# Changes to an antibody Fv directed at a Cytophagales DUF1653 domain-containing protein

Target sequence: MNQKDYLVKATNNKDYNIRLCEILATGSETEACDKIYIIYKTPEGEYLKRVKHFHPMSGAPDVTYEIISSKEFAHYQQQKLI

Starting Fv, numbered sequentially along each chain: VH: EVQLQESGPSLVKPSQTLSLTCSVTGDSITNQFLSWIRKFPGNKLEYMGYISSRGNTNYHPSLKSRISITRDTSKNQYYLQLNSVTTEDTATYYCASIVDLVWGAGTTVTVSS VL: DIVLTQSPATLSVTPGDSVSLSCRASQSIDDDFHWYQQKSHESPRLLIKYVYYLNSGIPSRFSGSGSGTDFTLSINSVETEDFGMYFCQQELSEIQTFGGGTKLEIK

This is the structural model for those sequences.
């Protein structure tokens, strides 16, 4: 079946179609709360970071999307290459 | 890369505590979220709970009175304890990484007299 | 709990047929949704992660689509090794749930 768009809104207020993206990396972070992240590559060459936030004592986790710089992405790559 | 292996007894008597270990290689468990999942006879899968990278636990409400998920970061292992088992707890038990979506091979546990 | 309802329960096909397996959620979920294959006496095998993304080593005849409450696993030209059980999984809430499965069997 043809699915045209699957749009998410990033913190820069732009919409991104994640079906058109590639997954570059996944991992976890613990700053402030437990987090699971995915870093996508957009068709335009941007780095889109999805973060699932696991808050103690609250219900469902929440998800945010943020564009990160290539410098910031390189930091995540370095952590993975230990 | 990340690899998971369950271990523990294959037979447990009713009313006893089921204890399983999940051994992890290829990553530190401080970078992982780990779920315990079981498959009943008849192929139904049930989420039991997880333990986060920070060590916070989340348990399925149907099990929370008798389940405990713990870890030992120095051994890079996770543990499942399920108290007061009955024959209805007979299942194949899996550990699975939420971050990497990798499953262990599973270990079959029979609860029987 | 979010209930995942898979349909059909059984799908009988001939190798070479193209098929679609359905998974419906009781409420809207994000892209924390995965498809697994499980053959007799084996552990679950991840096919499609995050709705759309083919897992490493999975043949390209498998694809995933959907959003919200309706999700589909498609197999283009079923091969004999594809017969077995298929499960959907959601992770939106802290309580993961699985569908009841679809059995793909030879006609």
């Amino acid at each position: 079946m043809n699915q045209k768009d699957y749009l998410v809104k990033a913190t820069n207020n732009k919409d991104y179609n994640i079906r058109l993206c590639e997954i570059l990396a996944t991992g976890s972070e613990t700053e402030a709360c437990d987090k699971i992240y995915i870093i996508y590559k957009t068709p335009e060459g941007e780095y889109l970071k999805r973060v699932k936030h696991f808050h103690p004592m609250s219900g469902a986790p929440d998800v945010t999307y943020e564009i990160i710089s290539s410098k910031e992405f390189a930091h995540y790559q370095q952590q993975k290459l230990i | 890369e990340v690899q998971l292996q369950e271990s523990g007894p294959s037979l447990v008597k009713p009313s006893q505590t089921l204890s399983l270990t999940c051994s992890v290689t290829g990553d530190s468990i401080t970078n992982q979220f780990l779920s315990w999942i079981r498959k009943f006879p008849g192929n139904k899968l049930e989420y039991m709970g997880y333990i986060s990278s920070r060590g916070n636990t989340n348990y399925h409400p149907s099990l929370k009175s008798r389940i405990s998920i713990t870890r030992d970061t120095s051994k890079n292992q996770y543990y499942l304890q399920l108290n007061s088992v009955t024959t209805e707890d007979t299942a194949t038990y899996y550990c699975a990484s939420i971050v990497d979506l990798v499953w262990g091979a599973g270990t079959t546990v029979t609860v029987s007299s | 709990d979010i209930v995942l309802t898979q349909s059909p329960a059984t799908l009988s096909v001939t190798p070479g047929d193209s098929v679609s397996l359905s998974c419906r959620a009781s409420q809207s979920i994000d892209d924390d949704f995965h498809w697994y294959q499980q053959k007799s006496h084996e552990s679950p095998r991840l096919l499609i992660k995050y709705v759309y993304y083919l897992n490493s080593g999975i043949p390209s005849r498998f694809s995933g689509s959907g959003s919200g409450t309706d999700f589909t696993l498609s197999i283009n030209s079923v091969e004999t090794e594809d017969f077995g059980m298929y499960f959907c999984q959601q992770e939106l809430s802290e309580i993961q749930t699985f569908g009841g499965g679809t059995k793909l069997e030879i006609k």

All structures and effects on binding described here were computed, so they are plausible estimates rather than measurements.

## CDR-L1, CDR-L2 and CDR-H2

VL Y53W, in CDR-L2, left predicted binding essentially unchanged. The tyrosine had hydrogen-bonded to the backbone of target I18 and rested against E22, I23 and Y40. Tryptophan gave up that bond and Y40 but reached target C21, an apparently even exchange. The starting design remained the parent.

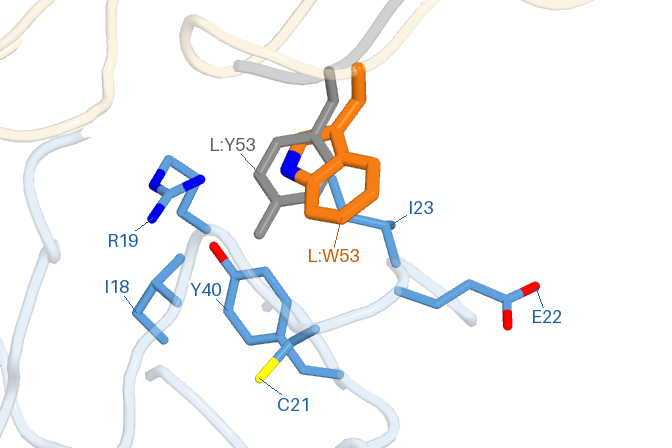
VL Y53W near target I18, C21, E22, I23 and Y40, with the old side chain gray, the new one orange and target residues blue. Here and below, any dashes link polar atoms that lie close in one sampled model; the discussion ignores those that don't recur across predictions.

VH N56Y with VL D31A was also neutral in the model and was not kept. In CDR-H2, a hydrogen bond to target D34 gave way to tyrosine packing against target P56. In CDR-L1, alanine lost the aspartate's contact with target I18 and salt bridge to R50, but its backbone bonded to Y6. Neighboring VL D30 gained hydrogen bonds to target Y6 and Y65, which may have offset the losses.

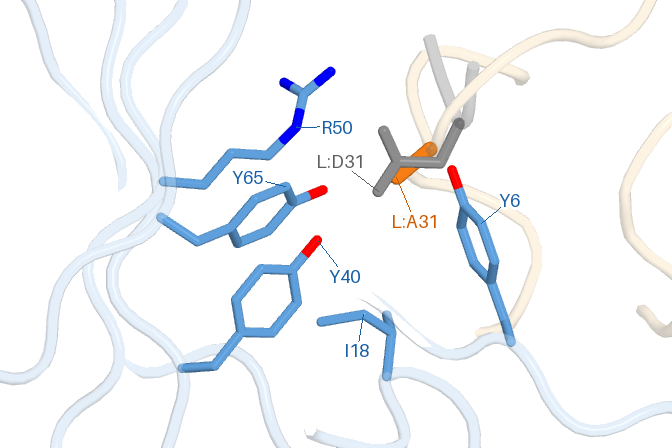
VL D31A with target Y6, I18, Y40, R50 and Y65.

## The heavy-chain loops

Combining VH Q32R with VL E91S gave a predicted loss. The CDR-H1 glutamine had only grazed target S28, whereas arginine bonded to S28 through backbone and also to target Q79. VL 91, in CDR-L3, retained its backbone hydrogen bond to target K52. These contacts did not explain the loss, although removing an acid near a target lysine could have contributed.

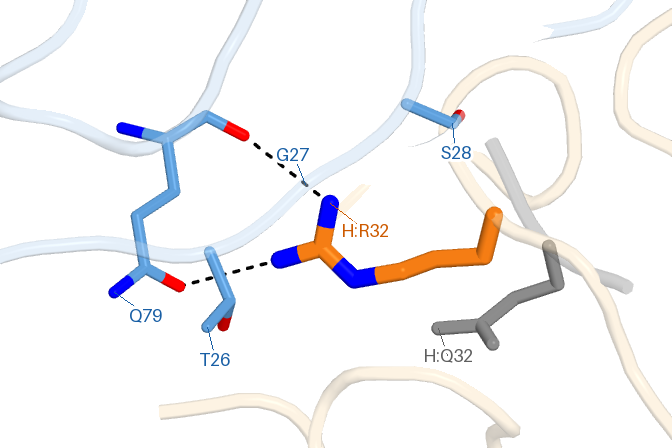
VH Q32R with target T26, G27, S28 and Q79.

VH V99L, in CDR-H3, was predicted to destabilize the complex. Leucine kept valine's contacts with target G27 and I36 and added T26. In CDR-H2, however, VH S53 lost its hydrogen bond to target S28, and both VH S53 and R54 lost backbone bonds to target D34. The longer side chain may have shifted the heavy chain against the target strand.

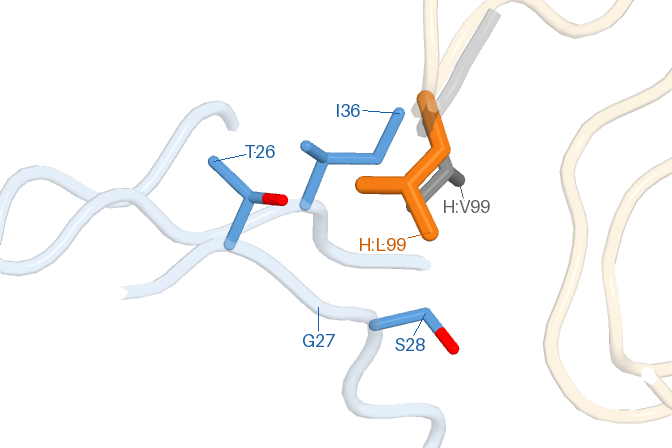
VH V99L with target T26, G27, S28 and I36.

The model saw little difference with VH R54K, and the parent was retained. Lysine lost arginine's hydrogen bonds to the backbone of target T30 and A32 and its contact with C33. It still lay against target T30 and D34 and kept the backbone bond to D34, suggesting that the guanidinium group was dispensable.

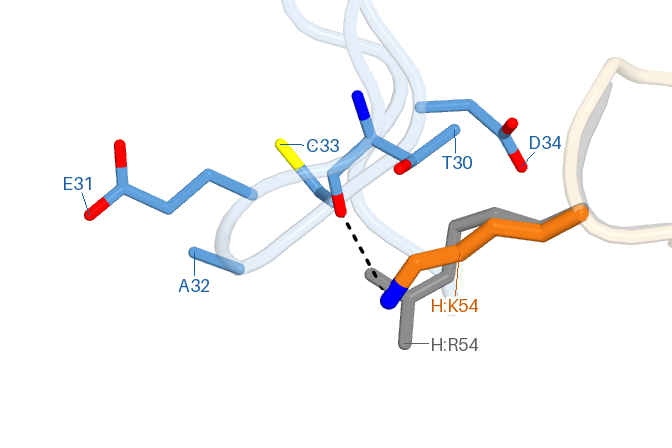
VH R54K beside the target loop from T30 to D34.

The mutant carrying VH S53I and VL D32N was less likely to bind, by the model. Isoleucine touched target S28 and T30 but lacked serine's hydrogen bonds to S28 and D34. In CDR-L1, neutral asparagine replaced salt bridges to target R50 and K52 with a hydrogen bond to R50. Both changes removed polar pairings, and either could have been responsible.

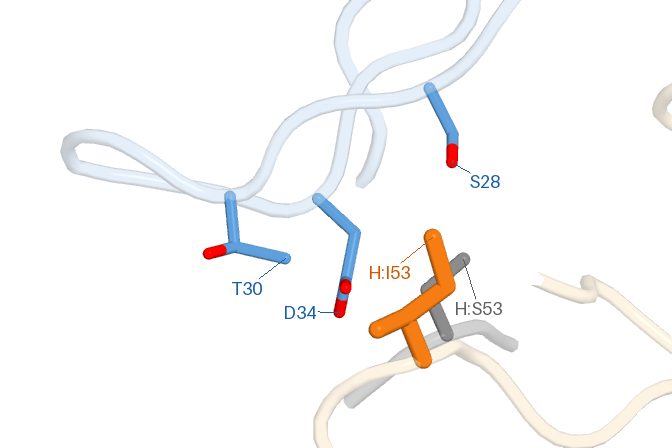
VH S53I with target S28, T30 and D34.

A large predicted loss followed VH N31S with VH F33Y, both in CDR-H1. In the parent, VH N31 made a backbone hydrogen bond to target S28, and VH F33 nestled among target D34, K35, I36 and F54. The mutant could not be placed reliably on the target, so its contacts were unknown. An added hydroxyl might have fitted poorly in the phenylalanine's site, but the two changes were not separated.

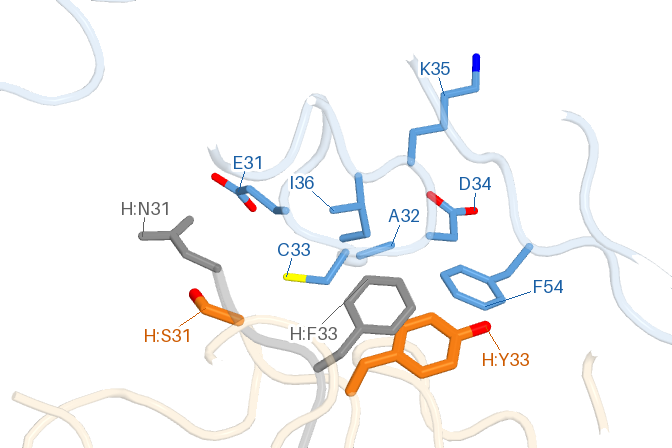
VH F33Y, from the mutant also carrying VH N31S, with target D34, K35, I36 and F54.

VH Y50I, in CDR-H2, had no appreciable predicted effect and was not adopted. Tyrosine had leaned on target F54, whereas isoleucine made no consistent target contact. The aromatic pairing seemed replaceable, perhaps offset by new contacts such as a backbone bond between VH V99 and target T26.

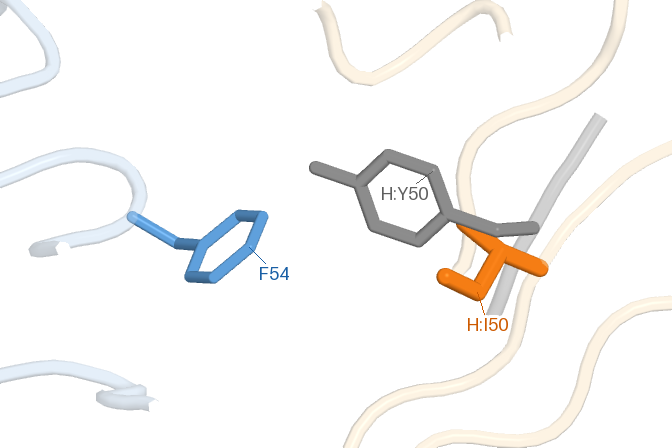
VH Y50I with target F54.

Together, VH S52P and VH S53A were predicted to destabilize the complex. Proline stayed against target D34 but could not donate serine's hydrogen bond, and alanine lost the bonds to target S28 and D34. VH N31 and R54 also lost bonds, to target S28 and T30 respectively, suggesting a wider disturbance of this polar network.

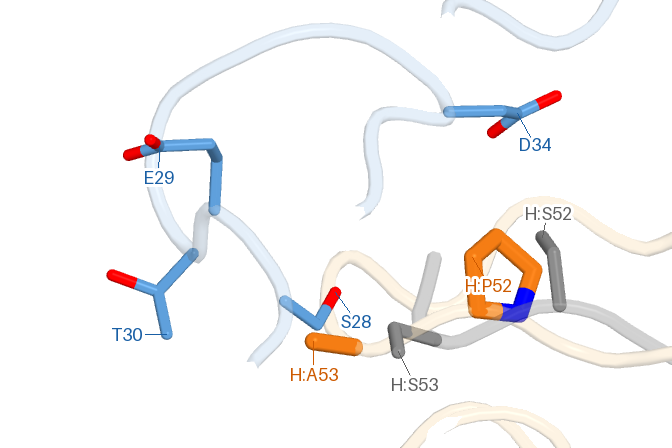
VH S53A, made with VH S52P, near target S28, E29, T30 and D34.

VH S53K alone produced a predicted loss. Lysine still hydrogen-bonded to target S28 and packed against S28 and T30, but the backbone bond to D34 disappeared. The isoleucine and alanine mutants had lacked it too, so serine probably helped seat CDR-H2 against this acidic residue.

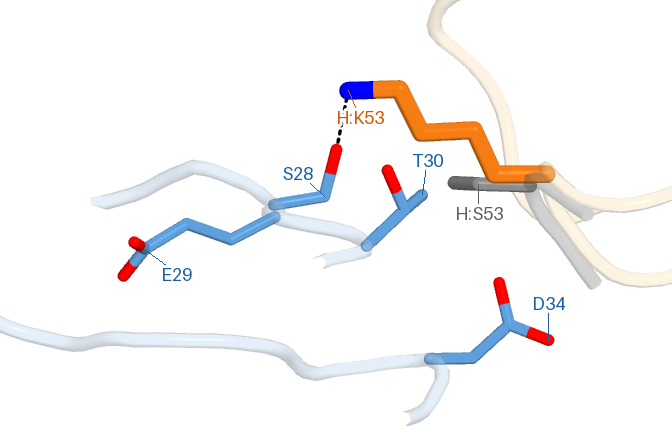
VH S53K with target S28, E29, T30 and D34.

## Contacts around target I23 and D34

By the model, VL K49N with VL Y53L made binding less likely. Asparagine at framework position 49 made fuller contact with target I23 than lysine had. Leucine touched target R19, I23 and Y40 but lost tyrosine's bond to the I18 backbone. Since the neutral tryptophan mutant had also lacked that bond, the contacts offered no clear explanation.

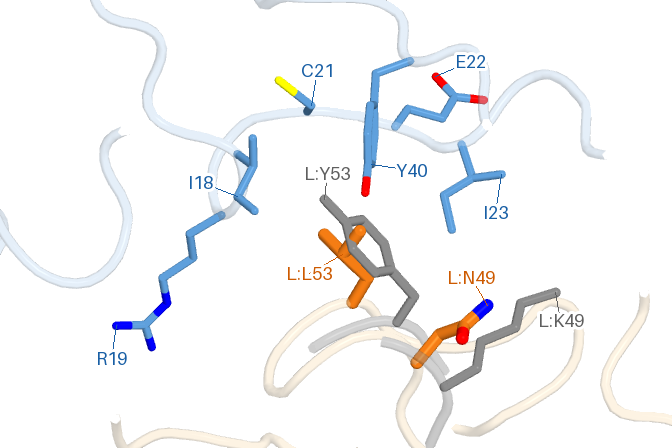
VL Y53L, made with VL K49N, near target I18, R19, I23 and Y40.

VH F33W with VH S52K was another predicted loss. Tryptophan kept phenylalanine's contacts, added target S28 and C33, and bonded to the C33 backbone. Lysine replaced serine's hydrogen bond to target D34 with a salt bridge. Yet VH S53 lost its bonds to target S28 and D34, and VH R54 its bond to T30, so the added bulk may have displaced CDR-H2.

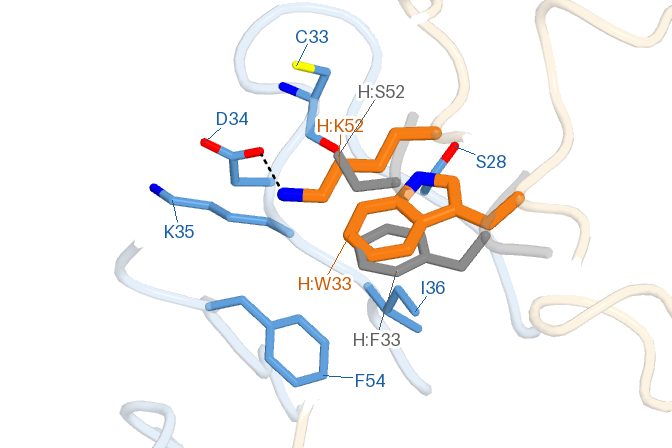
VH F33W and VH S52K with target S28, C33, D34, K35, I36 and F54.

## The light-chain loops and CDR-H3

VL D31T was predicted to stabilize the complex, and this mutant became the parent. Threonine gave up aspartate's contacts with target I18 and R50 and settled against Y6, while VL D30 gained hydrogen bonds to target Y6 and Y65. Similar bonds had appeared in the neutral mutant containing VL D31A. Threonine's own packing on target Y6 may therefore have mattered, although the accompanying VH N56Y clouded that comparison.

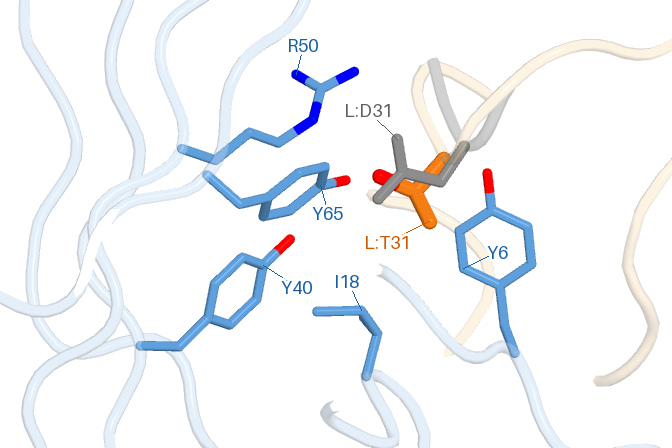
VL D31T with target Y6, I18, Y40, R50 and Y65.

Adding VH I98M and VL Y53N brought a predicted gain, and both were carried forward. In this parent, the CDR-H3 isoleucine had only brushed target I36. The longer, flexible methionine packed against it, and VH V99 gained a backbone bond to target T26. Asparagine kept only target I23 from tyrosine's broad footprint, losing bonds to the I18 and C21 backbone. Closer CDR-H3 contact was a plausible cause, but neither change was tested alone.

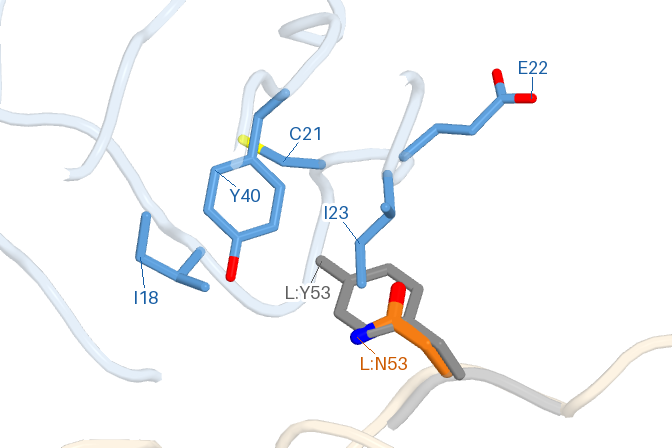
VL Y53N with target I18, C21, E22, I23 and Y40.

With VL Y52W and VL L92S added, the Fv was more likely to bind, by the model, and both changes were kept. In CDR-L2, tryptophan met the same target residues as tyrosine: Y6, I18 and R19. In CDR-L3, serine lost leucine's backbone bond to target K52, and VL D30 lost its contacts with target Y6 and Y65. The contacts did not account for the gain, though the larger ring may have covered its patch better.

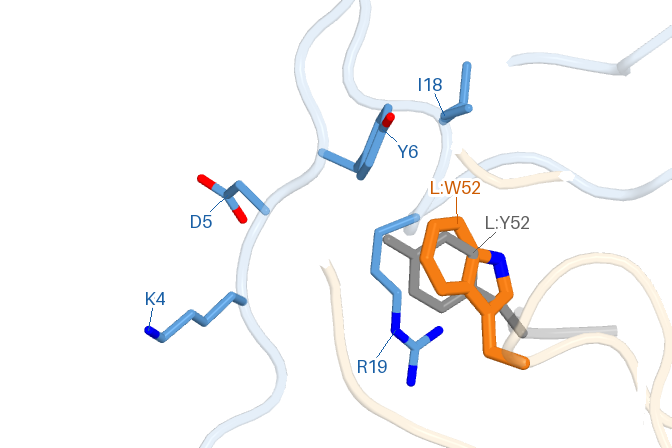
VL Y52W with target K4, D5, Y6, I18 and R19.

## The interface as a whole

The best design combined VH I98M with VL D31T, Y52W, Y53N and L92S. It showed a large predicted gain over the starting Fv, with a confidently modelled interface.

Final Fv: VH: EVQLQESGPSLVKPSQTLSLTCSVTGDSITNQFLSWIRKFPGNKLEYMGYISSRGNTNYHPSLKSRISITRDTSKNQYYLQLNSVTTEDTATYYCASMVDLVWGAGTTVTVSS VL: DIVLTQSPATLSVTPGDSVSLSCRASQSIDTDFHWYQQKSHESPRLLIKYVWNLNSGIPSRFSGSGSGTDFTLSINSVETEDFGMYFCQQESSEIQTFGGGTKLEIK

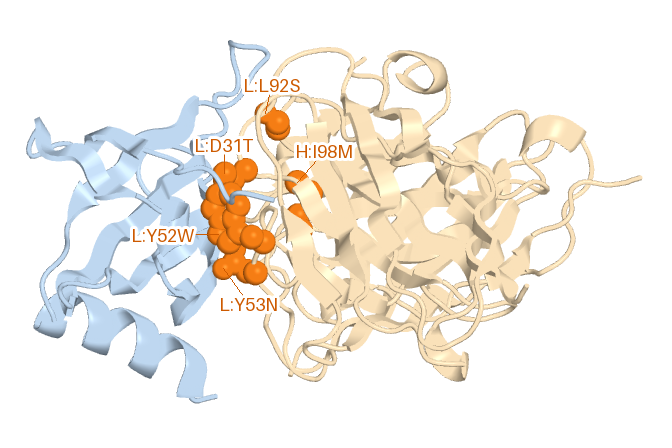
The final complex, with the target pale blue, the Fv pale orange and side chains differing from the start as orange spheres.

The predictions favored an intact polar network around target S28 and D34, supplied by small hydroxyl side chains at VH S52 and S53 and supported by VH N31 and R54. Every mutant that lost the backbone bond between VH S53 and target D34 was a predicted loss. Around target I36, the preferred side chains were hydrophobic and closely fitted: phenylalanine at VH 33, valine at VH 99 and, in combination with VL N53, methionine at VH 98.

On the light-chain side, the best model paired VL D30 and D32 with the basic target residues R50 and K52. It placed VL T31 and W52 against target Y6, and the aromatic VL Y50 against target I23 and I38. VH 50, VH 54 and VL 53 tolerated some variation.

The predictions argued against replacing VH S53 or enlarging VH V99. Paired changes also suggested caution in altering VH F33 or S52, or in neutralizing VL D32 or E91. Extra local contacts were not favored when they came at the expense of the CDR-H2 hydrogen bonds to target D34.